# Minibinder variants against a DUF1492 domain protein

The target is a DUF1492 domain protein.

Target sequence: MNKAKELLKELQNLDMDIQSRIDEINELEAGLLSSPKWIDVKVQGGQARKVDDVYTQLVVMKEAIEQDTKEVINRKLELGRLINKLKNPKSRSILRVTYITKMYVDDICDKMEISRTTFYTWRNMAISELNEVLERMELN

Starting binder sequence: MTPQQRKIARELEEAKALKARAMGEMRQLAGGSDLDEEAQQAILRKVSDRYERLIRVLKVALAQ

Predicted starting complex, target first:
Amino acid sequence: MNKAKELLKELQNLDMDIQSRIDEINELEAGLLSSPKWIDVKVQGGQARKVDDVYTQLVVMKEAIEQDTKEVINRKLELGRLINKLKNPKSRSILRVTYITKMYVDDICDKMEISRTTFYTWRNMAISELNEVLERMELN
Amino acid sequence: MTPQQRKIARELEEAKALKARAMGEMRQLAGGSDLDEEAQQAILRKVSDRYERLIRVLKVALAQ
């Protein structure tokens, strides 16, 4: 079992969950823009209930963003501390741009002046080095 | 302003304050780390973008 791959997968899953929450915010914004009927809010009944639903969604989203932001940032800082334990500076750079900065592969390759093949080779080596760090910590 | 508009305006101001506090906390944590400047800015940009999206939706709701 590769502990480094599992750790990086967990961070990727957190990023995906956050993206789905951002998509919900985008849908709420689109709904508000396509149905600008706040004048109808003064009418009792169904219109008042629709407005209360929007307010409730906004409050829930605010709380979720705060919690998700703290969790993701803490996980990225923890990953950063683990990356710093790697002795190979190229491995540290590859992991940072891939998993902390989350640059697109083409942009990484352009910036580092390497091919895609070289990028994946260096990334796989860096993941192996990260796994060695994690195994060392577990034995102690 | 309607009572609902006042609630949304309060939530908007709270979101702005929350963003400012979160950015300050994250700058302090990132600045104390061994991460290079580019990685620190990427983390801070992600934090900012999330709050700016929420703030934008609150502004739209307030303007309705």

All structures and effects come from comparing computed complexes, and none is measured.

## Step 1: K46Q

The predicted binding outlook for K46Q is strongly positive. The starting design has no reliable placement on the target, whereas this variant docks with Q46, in binder helix 2, hydrogen bonding to target K76 and to the backbone of target I100 and T101. A lysine here would bring its positive charge close to the target's lysine, so the neutral amide plausibly removes a repulsion while supplying hydrogen bonds. The variant becomes the parent, the design on which further mutations are made.

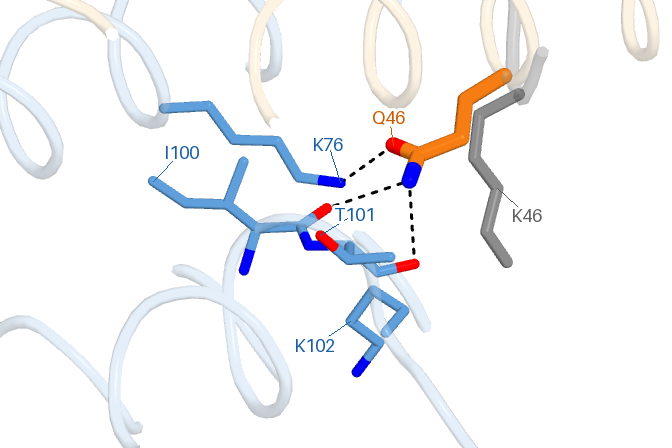
K46Q beside target K76, I100, T101 and K102, with the old side chain gray, the new one orange and target residues blue. The close-ups each come from a single predicted structure, whose polar contacts are dashed; the description keeps to bonds found in a majority of the models.

## Step 2: E11K/E25L/Q46R

Given E11K/E25L/Q46R, the binder is expected to bind far more weakly. In the parent, E11 in helix 1 forms a salt bridge with target K62 and contacts target Y55 and V59, while binder E25 has no steady partner. The variant has no dependable pose. Both new positive charges would face target lysines, a possible cause, although the mutations are not separated. The parent is kept.

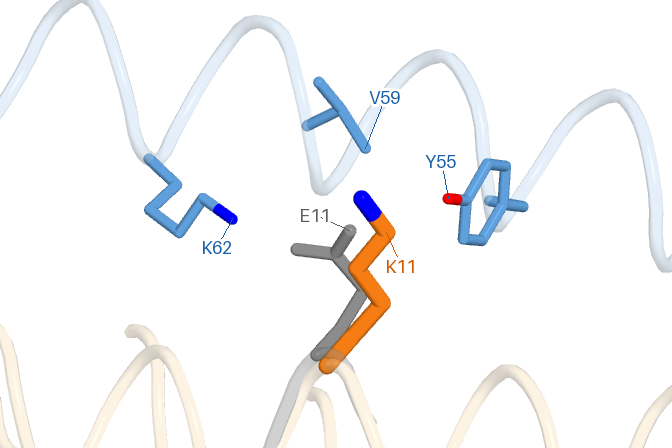
E11K with target Y55, V59 and K62, the variant overlaid on the parent's pose.

## Step 3: K7T

Predicted affinity after K7T stands about level with that of the parent. K7, in helix 1, pairs with target D52 and rests against target Y55, and the shorter threonine keeps neither contact. Elsewhere, binder loop residues D34 and L35 gain contacts with target N84 and L77. Either the salt bridge contributes little or these gains offset its loss. K7 is retained.

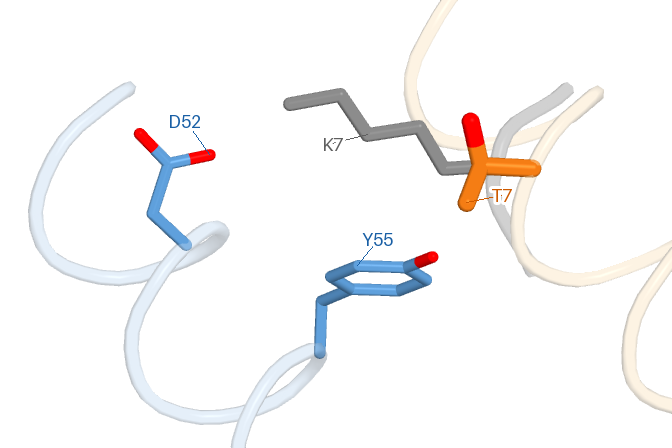
K7T with target D52 and Y55.

## Step 4: L54E

All told, the L54E variant is predicted to bind much more weakly. L54, in helix 2, lies against target K62, and with glutamate the binder no longer docks reliably. An acid might seem a good partner for lysine, but the result suggests that this site needs nonpolar packing and cannot repay the cost of stripping water from a carboxylate. L54 stays.

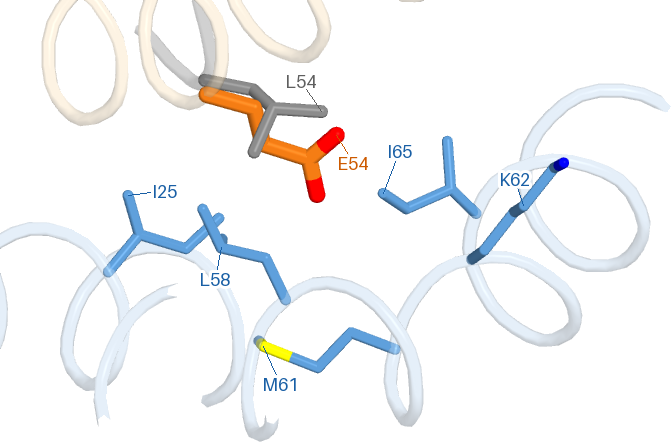
L54E with target I25, L58, M61, K62 and I65.

## Step 5: I43D

Swapping in I43D gives a far weaker predicted binder. The parent's I43, in helix 2, packs against target K76 and I100, while the variant has no well-defined placement. Aspartate is short and charged, so it probably cannot replace that hydrophobic contact, even with a lysine nearby. The mutation is dropped.

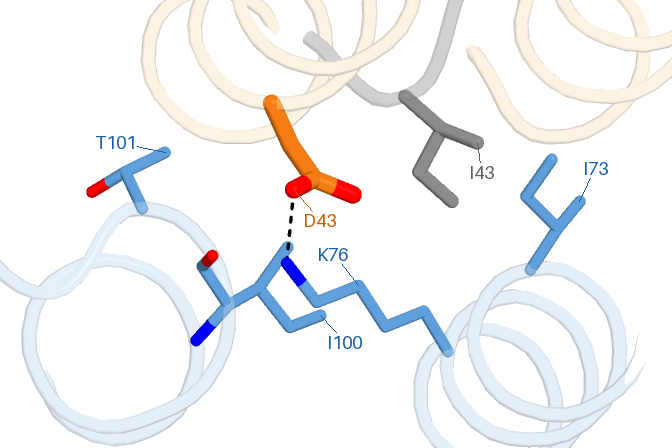
I43D with target I73, K76, I100 and T101.

## Step 6: K7H/A42L

Against this target, K7H/A42L is computed to be highly unfavorable. In the parent, K7 engages target D52 and Y55, and A42 in helix 2 sits against target T101. No convincing complex emerges for the variant. A mostly neutral histidine would weaken the salt bridge and leucine could crowd the alanine's site, but this step does not apportion the loss. Neither mutation is kept.

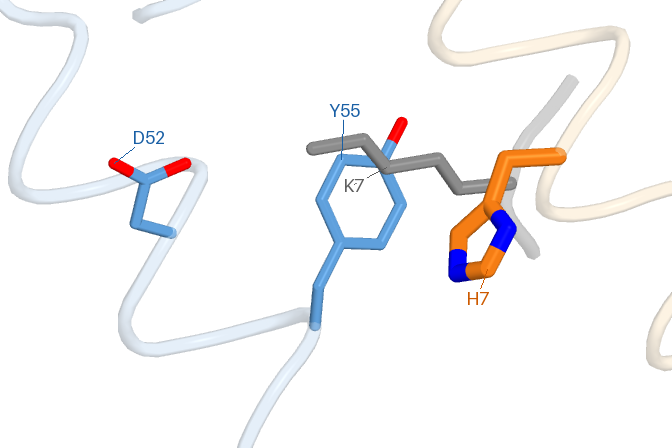
K7H with target D52 and Y55.

## Step 7: A42L

For A42L alone, the predicted binding outlook is negative. Leucine contacts target M103, in a loop, in place of target T101. Binder Q46 loses its hydrogen bond to the backbone of target I100, although binder R50 gains contact with target I22. The larger side chain may disturb the close approach of helix 2. The loss is smaller than in step 6, suggesting that K7H contributed there. A42 stays.

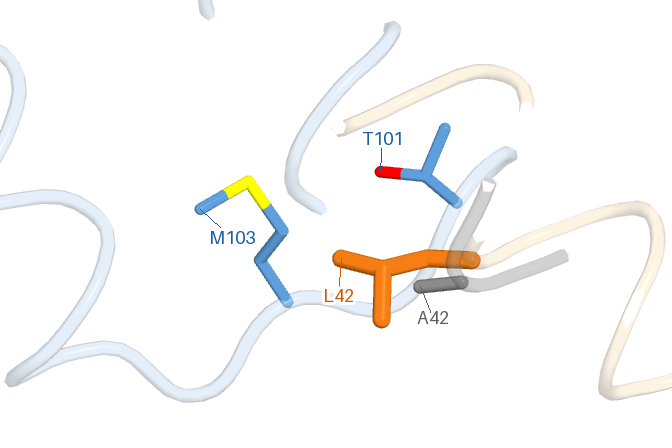
A42L with target T101 and M103, the parent overlaid on the variant's pose.

## Step 8: K7R

If the binder is given K7R, it is expected to bind much as the parent does. Arginine preserves both the salt bridge to target D52 and the packing against target Y55, as befits another long, positive side chain. Binder R50 adds a contact with target T69, to no evident benefit. The parent is unchanged.

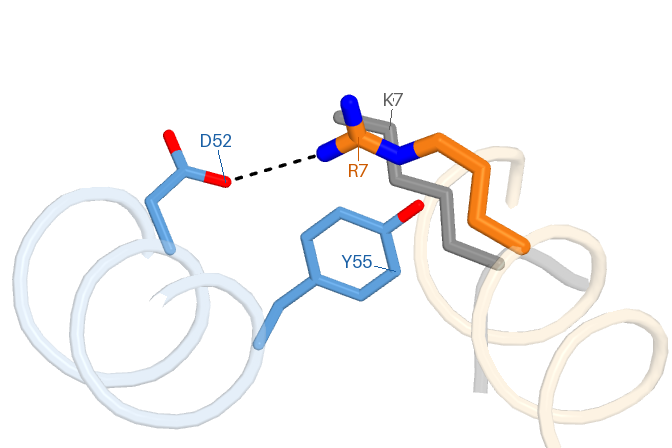
K7R with target D52 and Y55.

## Step 9: L18I/A39G/L54K

Modelled affinity after L18I/A39G/L54K falls far below that of the parent. Beforehand, L18 in helix 1 lies against target K62 and E66, A39 in helix 2 grazes target I100, and binder L54 meets target K62. The variant cannot be placed with confidence. Lysine at position 54 could repel target K62, while glycine and the β-branched isoleucine suit helices less well than the residues they replace. Any of these may contribute, and none is carried forward.

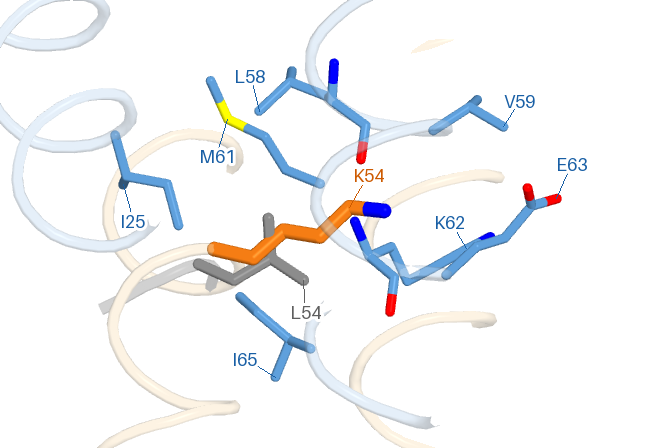
L54K with target I25, L58, V59, M61, K62, E63 and I65, the variant overlaid on the parent's pose.

## Step 10: E11Y

Overall, the E11Y variant is predicted to bind more weakly. Tyrosine packs against target Y55, V59 and K62, but gives up the glutamate's salt bridge to that lysine and its hydrogen bond to target Y55. New contacts from binder D34 and Q64 to target N84 and L32 do not make up the difference. Charge pairing appears more valuable here than aromatic bulk, and E11 stays.

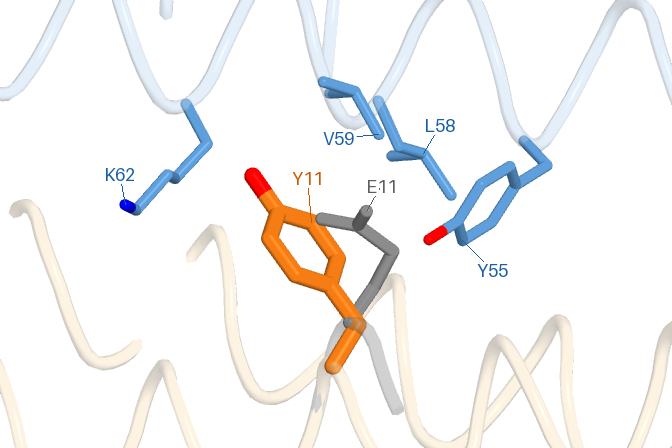
E11Y with target Y55, L58, V59 and K62.

## Step 11: A30V

With A30V swapped in, the design ends up a stronger predicted binder. A30, in helix 1, only brushes target L77, whereas valine lightly touches both target I73 and L77. Better coverage of this hydrophobic patch may help, but such faint contacts explain the gain only in part. Meanwhile, binder E11 loses its hydrogen bond to target Y55 and its contact with target V59, keeping its salt bridge. The parent now carries A30V/K46Q.

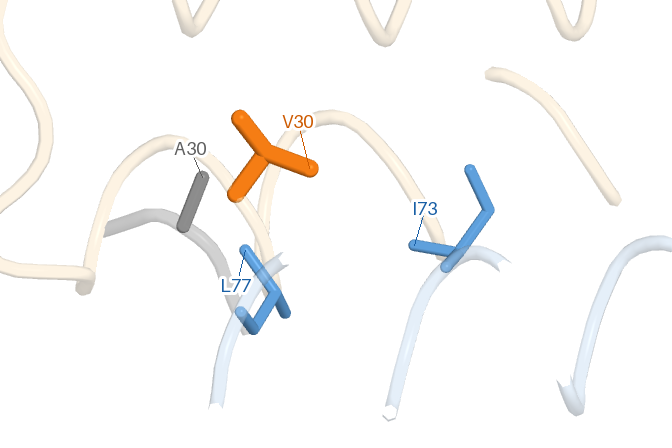
A30V with target I73 and L77.

## Step 12: K7E/L54Q/Q64P

The computed effect of K7E/L54Q/Q64P on binding is unfavorable. Binder E7 hydrogen bonds to target Y55 but lacks the salt bridge to target D52. Binder Q54 only skims target I25, K62 and I65, and the terminal proline retains little of the glutamine's contact with target K37. Contacts with target V51 and L28 also disappear, while one with target K70 forms. Looser packing at position 54 would agree with step 4, though it is not isolated here. The parent is kept.

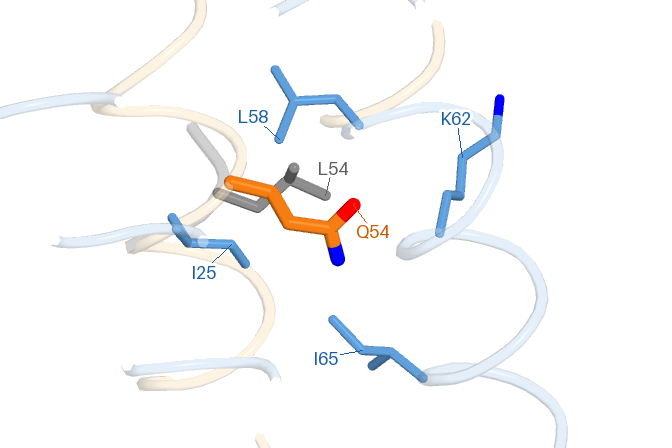
L54Q with target I25, L58, K62 and I65.

## Step 13: A42Y/V60R

The modelled binding outlook for A42Y/V60R is negative. Tyrosine reaches target I100 as well as T101, but binder Q46 loses its hydrogen bonds to the backbone of both. Near the end of helix 2, R60 gains a salt bridge with target E29 and gives up the valine's contact with target L32. Binder Y51 gains contact with target I65, and binder R50 is no longer close to target K76. The disturbance at Q46 echoes A42L and points to bulk at position 42, but V60R may share responsibility. Both are dropped.

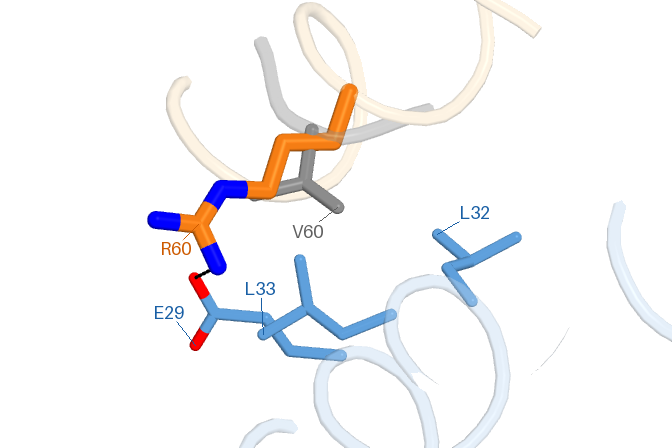
V60R with target E29, L32 and L33.

## Step 14: E11W/S33W/Q46L

Given E11W/S33W/Q46L, the binder is predicted to bind far worse. No reliable pose remains. Tryptophan cannot reproduce the salt bridge from E11 to target K62, and leucine cannot form the side-chain hydrogen bonds of Q46. Binder S33, a loop residue in slight contact with target L77, also becomes much larger. The lost polar interactions are a reasonable but untested explanation, and the parent stands.

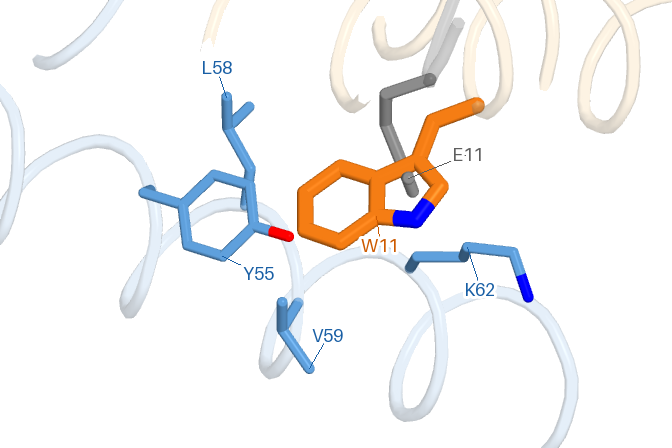
E11W with target Y55, L58, V59 and K62.

## Step 15: L18F

Predicted affinity after L18F lies below that of the parent. Leucine spans target K62 and E66, a helical turn apart, while phenylalanine contacts only the latter. Binder V57 also loses target L28, although binder E11 regains target V59. The rigid ring seems to fit less well than leucine against the aliphatic stems of these charged residues. L18 is retained.

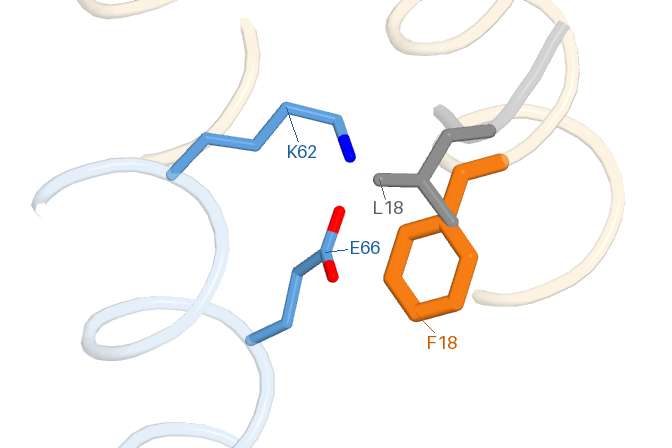
L18F with target K62 and E66.

## Step 16: D36T

On balance, the D36T variant is expected to bind about as well as the parent. In the binder's loop, a salt bridge to target R96 gives way to simple packing against the same residue. The close approach of binder R50 to the like-charged target K76 also disappears. The salt bridge may be dispensable, or the two changes may cancel. D36 stays.

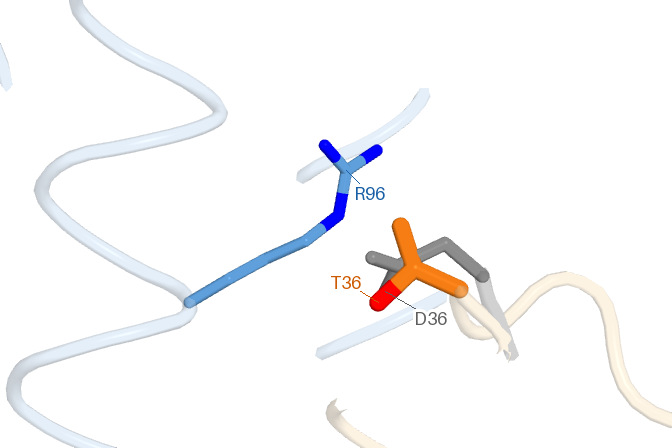
D36T with target R96.

## Step 17: R50A/R53A

Swapping in R50A/R53A yields a much stronger predicted binder. In the parent's helix 2, R50 contacts target I18 and hydrogen bonds to target T69, but holds its positive charge near target K76. Binder R53 contacts target I22 and hydrogen bonds to target N26. After mutation, both alanines lie against target I22, and A53 also meets target I25.

The surroundings adjust too: binder M26 gains target T69 and K70, binder L29 loses target L77, and binder Q46 loses its bond to the backbone of target I100. Removing bulky charges from a hydrophobic surface and relieving a repulsion plausibly outweigh the lost hydrogen bonds, though neither mutation can be credited alone. Both join the parent.

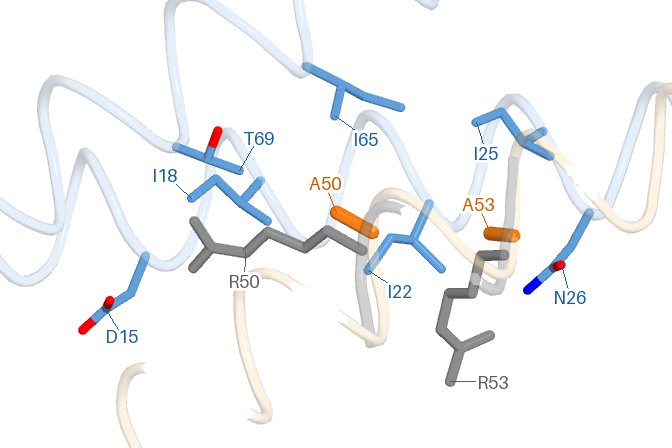
R50A/R53A with target D15, I18, I22, I25, N26, I65 and T69.

## Step 18: L18H/A39I

Against this target, L18H/A39I is predicted to be strongly unfavorable. Histidine hydrogen bonds to target E66 but, like phenylalanine before it, loses target K62. Isoleucine at position 39 turns a marginal contact into packing against target R96, I100 and T101. Nearby, binder L35 exchanges target I100 for G80, and binder V30 settles against target L77. The loss may stem from polarity at position 18, crowding at position 39, or both, so added contacts are no guarantee of improvement. The parent is kept.

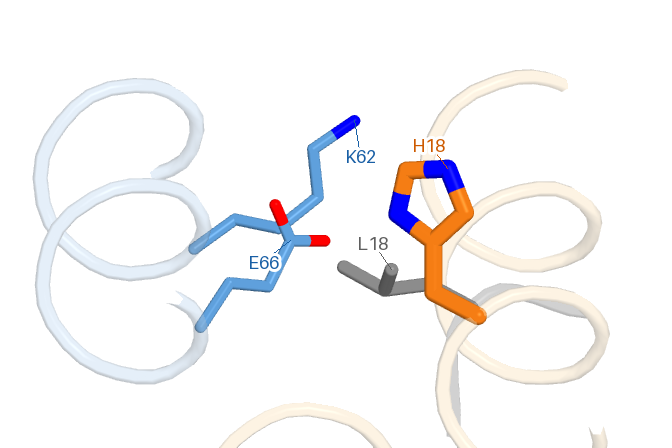
L18H with target K62 and E66.

## Step 19: M26T/A53I/V57A

The predicted binding outlook for M26T/A53I/V57A is positive. Binder I53 presents a larger hydrophobic side chain to the same target residues, I22 and I25. One turn along, A57 keeps only target L58, where valine also reached target I25, L28 and E29. In helix 1, T26 keeps target I73 but lacks the methionine's contacts with target T69 and K70.

Elsewhere, binder L54 gains target I25, binder L35 gains target L77, and binder Q4 hydrogen bonds to the backbone of target A48, while binder I43 loses target I73. Shifting bulk from position 57 to 53 may seat helix 2 better, but the contacts do not clearly account for the gain. All three mutations are carried forward.

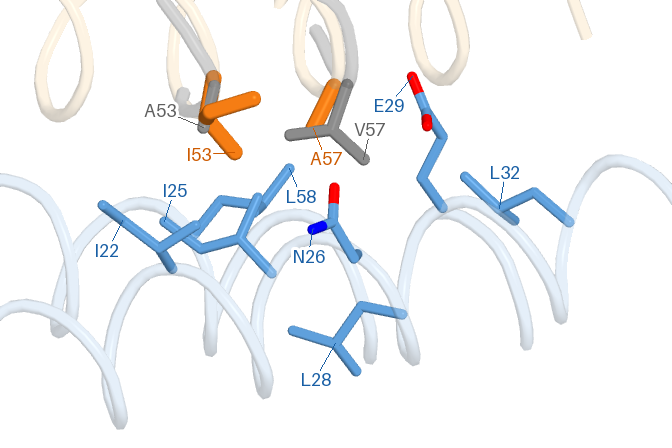
V57A and A53I with target I22, I25, N26, L28, E29, L32 and L58.

## Final design

The best design of the series comes from step 19. Relative to the start it carries M26T/A30V/K46Q/R50A/R53I/V57A, and it is predicted to bind far more strongly, with a confidently modelled interface.

Final binder sequence: MTPQQRKIARELEEAKALKARAMGETRQLVGGSDLDEEAQQAILRQVSDAYEILIRALKVALAQ

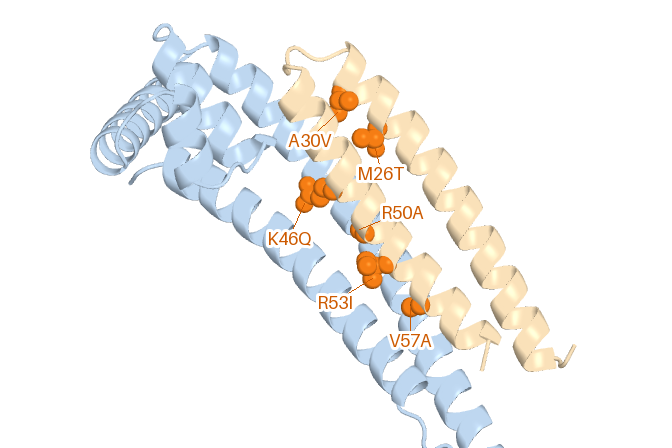
The whole final complex, with the target pale blue, the binder pale orange and side chains that differ from the start as orange spheres.

## What the predictions favor

The predictions favor a largely nonpolar face on binder helix 2. Binder I43 packs against target K76 and I100, binder A50 and I53 cover the patch formed by target I22 and I25, and binder L54 meets target I25, L58 and K62. Binder V47, Y51 and V60 extend this face to target I73, I65 and the region around L32 and L33. Within it, position 46 favors a neutral hydrogen-bonding side chain: glutamine gives the clearest single-mutation gain and, in the final model, bonds to target D15 and K76.

On helix 1, the preferred residues are an acid at position 11 to pair with target K62, leucine at position 18 against target K62 and E66, and valine over alanine at position 30. Salt bridges differ in value, since those from binder K7 and D36 can each be given up for threonine with little predicted change. Those from binder E14, E38 and R56 to target K62, K111 and E29 appear in the final model but are untested.

The predictions disfavor acids at binder positions 43 and 54 despite the neighboring target lysines, positive charge at 46, and the arginine pair at 50 and 53. They also argue against ring side chains at position 18 and bulky ones at 42, where alanine sits close against the target.